Nanobody interactions with an MqsR family toxin

The target is a bacterial MqsR family toxin from a type II toxin-antitoxin system.

Target sequence: MEKRKPHYGLDALKMLLLHESTRIVTRSGRLGAAMLGYFDDEAMVSRVIRLVPREFYKSMTTYGNSRIWQDVYRTKDGNVGIYVKLQKSLDGKGVIISFKPLDEEVV

Starting nanobody, numbered sequentially along the chain: QVKLEESGGGLVQAGGSLRLSCAASGSTFDIFAMGWFRQAPGKEREFVADILSKSGKTYYADSVKGRFTIYRDNYKNTVYLQMNSLKPEDTAVYYCNALMKSDLEIYWGQGTQVTVSS

Predicted complex (target, then binder):
Amino acid sequence: MEKRKPHYGLDALKMLLLHESTRIVTRSGRLGAAMLGYFDDEAMVSRVIRLVPREFYKSMTTYGNSRIWQDVYRTKDGNVGIYVKLQKSLDGKGVIISFKPLDEEVV
Amino acid sequence: QVKLEESGGGLVQAGGSLRLSCAASGSTFDIFAMGWFRQAPGKEREFVADILSKSGKTYYADSVKGRFTIYRDNYKNTVYLQMNSLKPEDTAVYYCNALMKSDLEIYWGQGTQVTVSS
């Protein structure tokens, strides 16, 4: 399922992601971030903190669980597009699910 | 349930200083972190600074590092934002917030206006 409204408050996600005890970064997120030159969780978080609501792209549910929403943001670092997918975990932590190069067509 | 009350905003000349205060009442033992966001006219609300209630570890936005200091008074459940070397770009409504342990939700104050004139 998809929707065009954020499921989570962006500022709330930012607050959760700032603190290691309330943050989860997936292995997939770390691998994608490394391709972009973001080599630790703090670098990834620093970029996520600068996201703005206008960069929201969509919210979507997972294939295996239609009750868990994931918010997708599309942003840039210079000329390089970044696909960022965020959620809360079941216990309310902030989760970076994806942080990877955005697949955009070259002009 | 927590209530947050900001104070200390005002008008100040560029290069000057202000200290914002945020007093927490109610479920204060449930507070995990307190912090500040700000919103300038026509702009999105942005993170400024944050402090963990137990350890006192602090976090700052890059735009304020070295100029702003967040700290707390454990006796009064009050968090302060010392703002030095103020610039016109710092003009905004400053919102105190608290992240609560029990539900990991964020609660907001009503905001206090800071205006930095050139």

All structures and binding outcomes described here are computed rather than measured.

1. After S55D+Y59N, the binder is predicted to hold the target more tightly than the starting design does. Both swaps lie in CDR2. Position 55 makes no persistent contact as either residue, while the smaller N59 keeps the tyrosine's contact with target L18 and gives up target H19. Binder L104 also loses touch with target K93. Neither swap can be credited alone, and both pass into the parent, the best design to date, on which each new mutant is built.

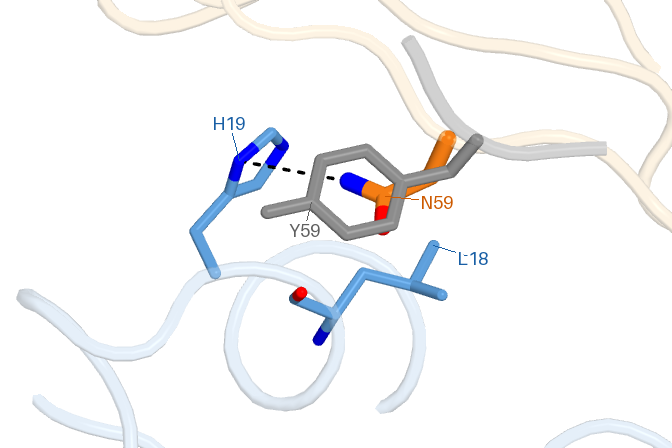
Y59N beside target L18 and H19, with the old side chain gray, the new one orange and target residues blue. In every panel, a dashed line is a polar contact in that particular model; the description keeps to bonds found in a majority of the models.

2. Once A33L is made, the binder is expected to grip the target far more loosely than the parent does. In CDR1, A33 only grazes target M15, and the leucine mutant cannot be placed reliably on the target. A methyl group may be about all this space accommodates.

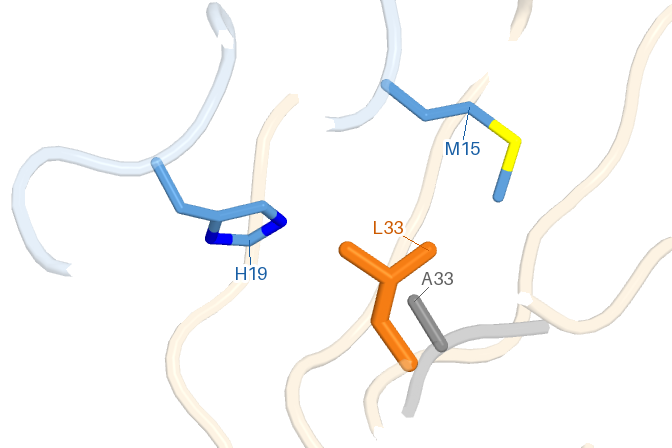
A33L with target M15 and H19.

3. D50F appears strongly detrimental to predicted binding. The parent's D50, in CDR2, forms a hydrogen bond with target H19. Phenylalanine adds bulk and has no side-chain atom that can accept that bond, which plausibly explains why no dependable complex emerges.

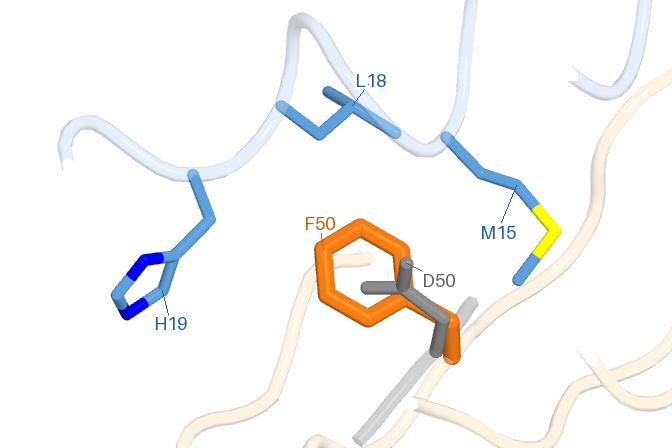
D50F with target M15, L18 and H19.

4. Grafting L104I onto the parent greatly loosens its modelled grip. L104, in CDR3, rests against target G92, whereas the mutant's binding arrangement is uncertain. Isoleucine is similarly hydrophobic but branches closer to the backbone. That shape may suit this parent poorly, although the contacts do not explain so large a loss.

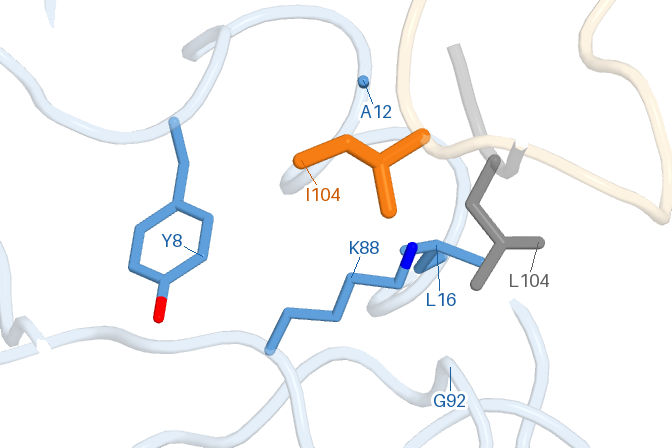
L104I with target Y8, A12, L16, K88 and G92.

5. The predicted effect of K57S on binding, judged against the parent, is neutral. Neither lysine nor serine at this CDR2 position makes lasting contact with the target, so removing the long, positively charged side chain presumably disturbs little. The parent keeps K57.

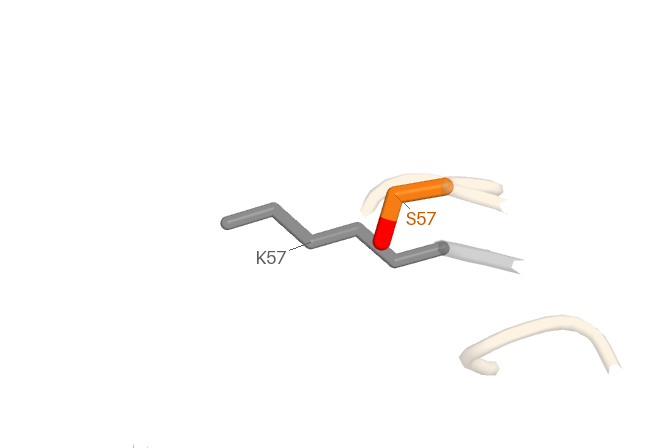
K57S, with no target residue near enough to be drawn.

6. In a word, the prediction for N59T+L99M is worse. T59 still meets target L18, and M99 in CDR3 lies against target M15 and L16 just as leucine does. A branched threonine or a more flexible methionine could fit less well, but the unchanged partners do not reveal which swap is responsible.

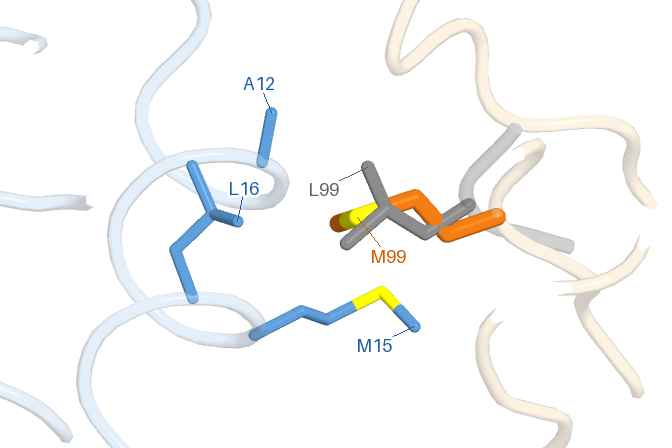
L99M with target A12, M15 and L16.

7. After N59L, the binder is predicted to hold the target more loosely than the parent does. Leucine keeps the contact with target L18 and also reaches target H19, so touching more of the target is no guarantee of improvement. Since the two side chains are similar in size, the result suggests that the polar amide of asparagine is useful here.

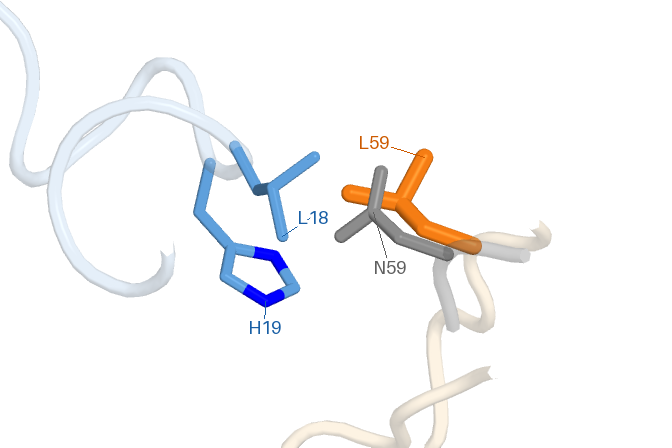
N59L with target L18 and H19.

8. Once N59L+L104V is made, the binder is expected to grip the target far more loosely than the parent does. The parent's contacts from N59 to target L18 and from L104 to target G92 give way to an unresolved arrangement. N59L alone is less damaging, which implicates valine in the further loss. Like isoleucine, it branches next to the backbone, and it also has less reach than leucine.

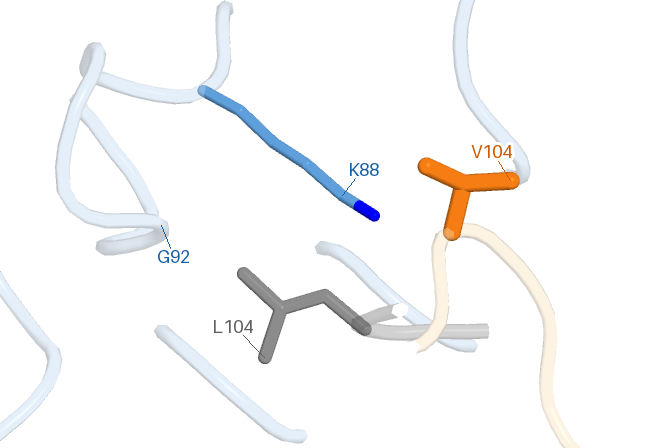
L104V laid onto the parent's pose, with target K88 and G92.

9. N59D appears strongly detrimental to computed binding. Aspartate nearly matches the shape of N59, yet the mutant has no trustworthy placement on the target. The swap puts a negative charge beside target L18 and removes the amide's hydrogen-bond donor. Together with the leucine result, this suggests a preference for a polar but uncharged side chain.

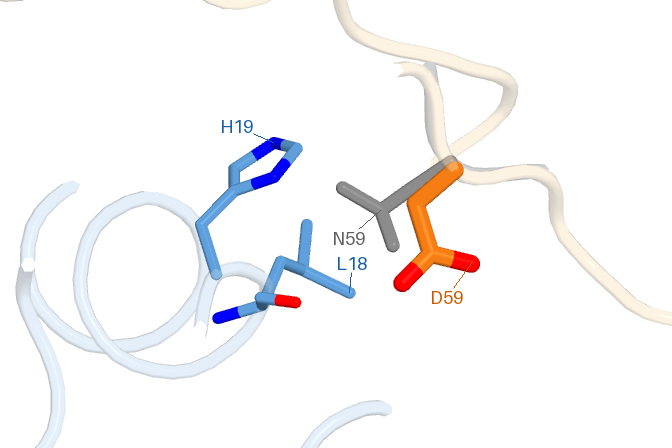
N59D with target L18 and H19.

10. Grafting L52G onto the parent improves its predicted grip. L52, in CDR2, presses against target H19, while glycine only brushes it. In the resulting model, binder A33 and D50 both lie against that histidine, and D50 keeps its hydrogen bond. Removing the leucine may let H19 settle among these residues, or may give the loop useful flexibility. This mutant becomes the parent.

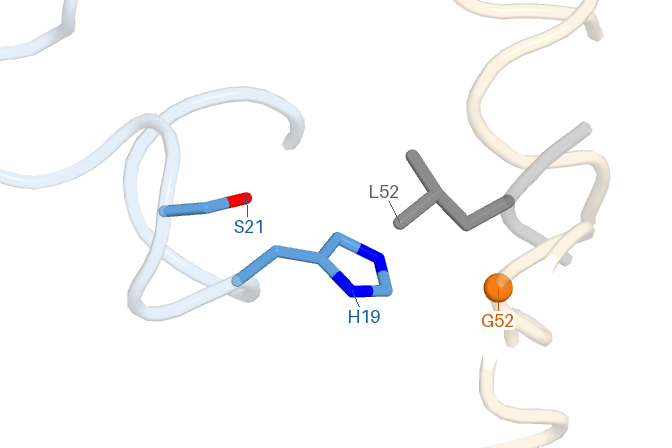
L52G with target H19 and S21.

11. The modelled effect of L104I+I106L, judged against the parent, is neutral. In CDR3, position 104 trades target L16 and G92 for target K88, while L106 keeps target A12 and M15 and adds target D11. The salt bridge from binder E105 to target K88 disappears. Gains and losses may cancel. Isoleucine at 104 is tolerated here, unlike in mutant 4, but either G52 or L106 could account for the difference. Neither swap is retained.

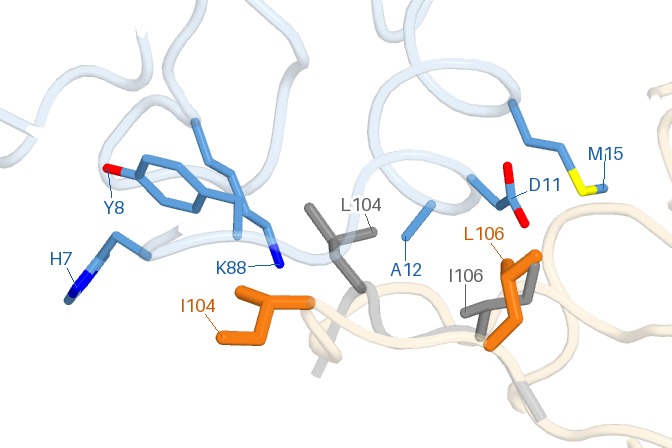
L104I+I106L with target H7, Y8, D11, A12, M15 and K88, the parent laid onto the mutant's pose.

12. Summed up briefly, the prediction for D50Q is much worse. D50 touches target H19 and hydrogen-bonds to it, whereas the longer, neutral glutamine bonds to the backbone of target M15 and lies against M15 and L18. The replacement bond evidently does not compensate, suggesting that a short carboxylate directed at the histidine matters more than polarity alone.

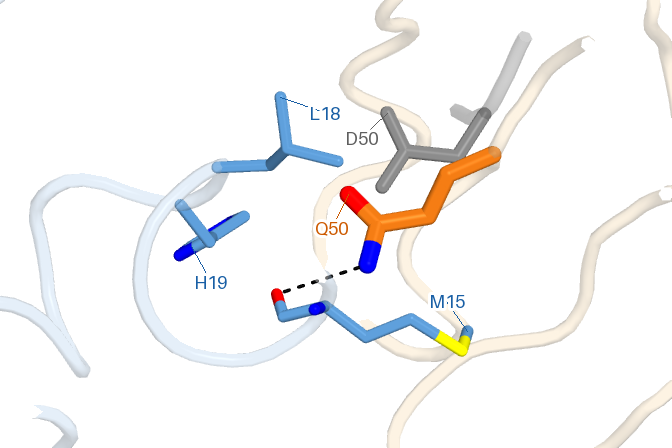
D50Q with target M15, L18 and H19.

13. After A33L, now in the G52 background, the binder is predicted to hold the target far more loosely than the parent does. Here A33 sits against target H19, and leucine again leaves the complex poorly defined. Whatever room G52 creates does not seem to accommodate a larger side chain at 33.

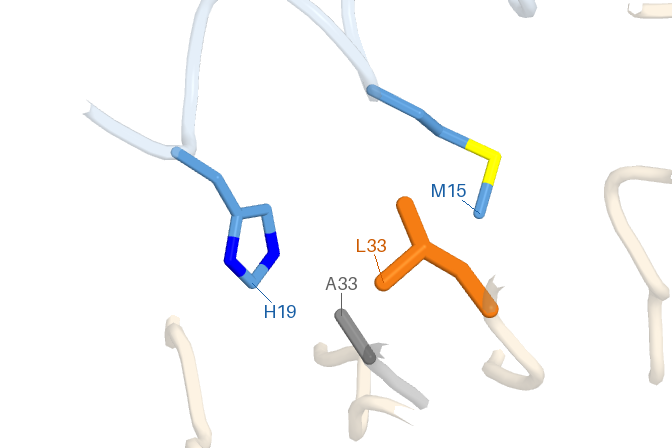
A33L with target M15 and H19.

14. Once N97F+I106V is made, the binder is expected to grip the target far more loosely than the parent does. In CDR3, F97 makes fuller contact with target M15 than the glancing N97, and V106 still meets target A12 and M15. However, binder E105 loses its salt bridge to target K88. The ring may crowd the loop or valine may underfill its site, but the swaps cannot be separated. Mutant 11 loses the same bridge without a net penalty, so that loss is unlikely to be the whole explanation.

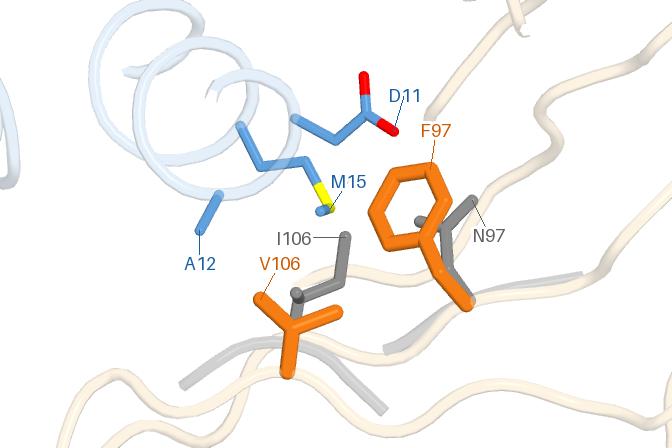
N97F+I106V with target D11, A12 and M15.

15. D50W appears strongly detrimental to predicted binding. Tryptophan spreads across target M15, L18 and H19 but loses the aspartate's hydrogen bond to H19. Binder D55 bonds to the histidine instead, without rescuing the mutant. Phenylalanine, glutamine and tryptophan are all larger than aspartate and lack its charge, so either property could underlie their shared outcome.

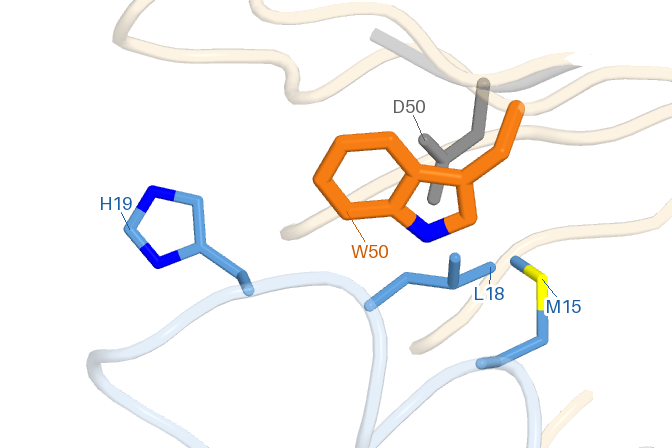
D50W with target M15, L18 and H19.

16. Grafting L104Q onto the parent improves its computed grip. Glutamine preserves the leucine's contacts with target L16 and G92 and adds target K88, to which the backbone of residue 104 now forms a hydrogen bond. A slender side chain with a polar tip probably suits this partly hydrophobic, partly charged patch and may help position the backbone. The swap is carried into the parent.

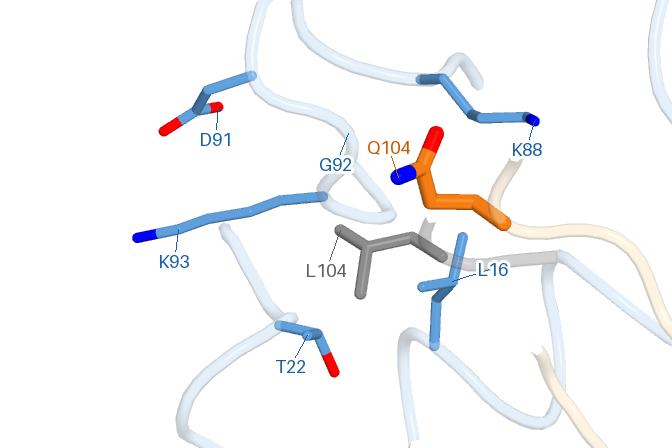
L104Q with target L16, T22, K88, D91, G92 and K93.

17. The predicted effect of G52A+L99Q on binding, judged against the parent, is a large reduction. In the parent, G52 skims target H19 and L99 covers target M15 and L16, but the mutant yields no reliable complex. Alanine could crowd the histidine or restrict CDR2, and glutamine brings a polar group to a hydrophobic patch. Either or both may be responsible, and neither is kept.

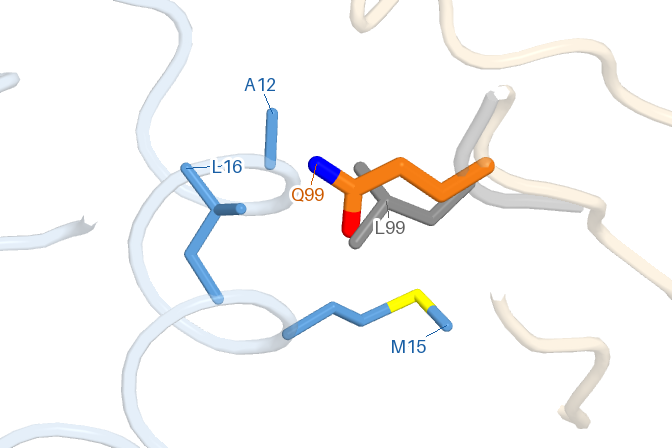
L99Q laid onto the parent's pose, with target A12, M15 and L16.

The best design overall is mutant 16, which carries L52G+S55D+Y59N+L104Q. It is predicted to bind far better than the starting nanobody, and its interface is modelled with confidence.

Final sequence: QVKLEESGGGLVQAGGSLRLSCAASGSTFDIFAMGWFRQAPGKEREFVADIGSKDGKTNYADSVKGRFTIYRDNYKNTVYLQMNSLKPEDTAVYYCNALMKSDQEIYWGQGTQVTVSS

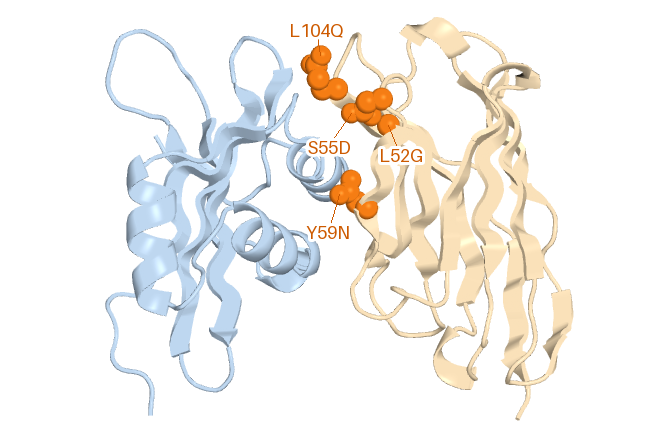
The final complex, with the target pale blue, the binder pale orange and side chains that differ from the start shown as orange spheres.

The predictions favor a binder that surrounds target H19 with compact residues. Binder D50 supplies the hydrogen bond, A33 lies alongside, and glycine is preferred to leucine at 52. Nearby, the neutral amide of binder N59 hydrogen-bonds to the backbone of target L18 in the final model, which may explain its advantage over leucine and aspartate.

The target's helical surface at A12, M15 and L16 is covered by hydrophobic binder residues L99 and I106. At the adjoining edge, the predictions favor glutamine at binder position 104, against target L16, K88 and G92, with binder E105 forming a salt bridge to K88.

Other contacts in the final model are not probed by any swap. Binder F32 meets target H19 and T22, F37 meets target D11 and M15, F47 meets target L18 and I49, and W108 meets target D11. Binder R45 and E44 form salt bridges with target D11 and R54, respectively.

The predictions argue against added bulk at binder position 33, larger uncharged residues at 50, and leucine or a negative charge at 59. Isoleucine and valine at 104 are risky, although isoleucine is tolerated in one background. N59T+L99M, N97F+I106V and G52A+L99Q are disfavored as pairs. Throughout, a well-placed polar group or relief from crowding appears to count for more than extra contact alone.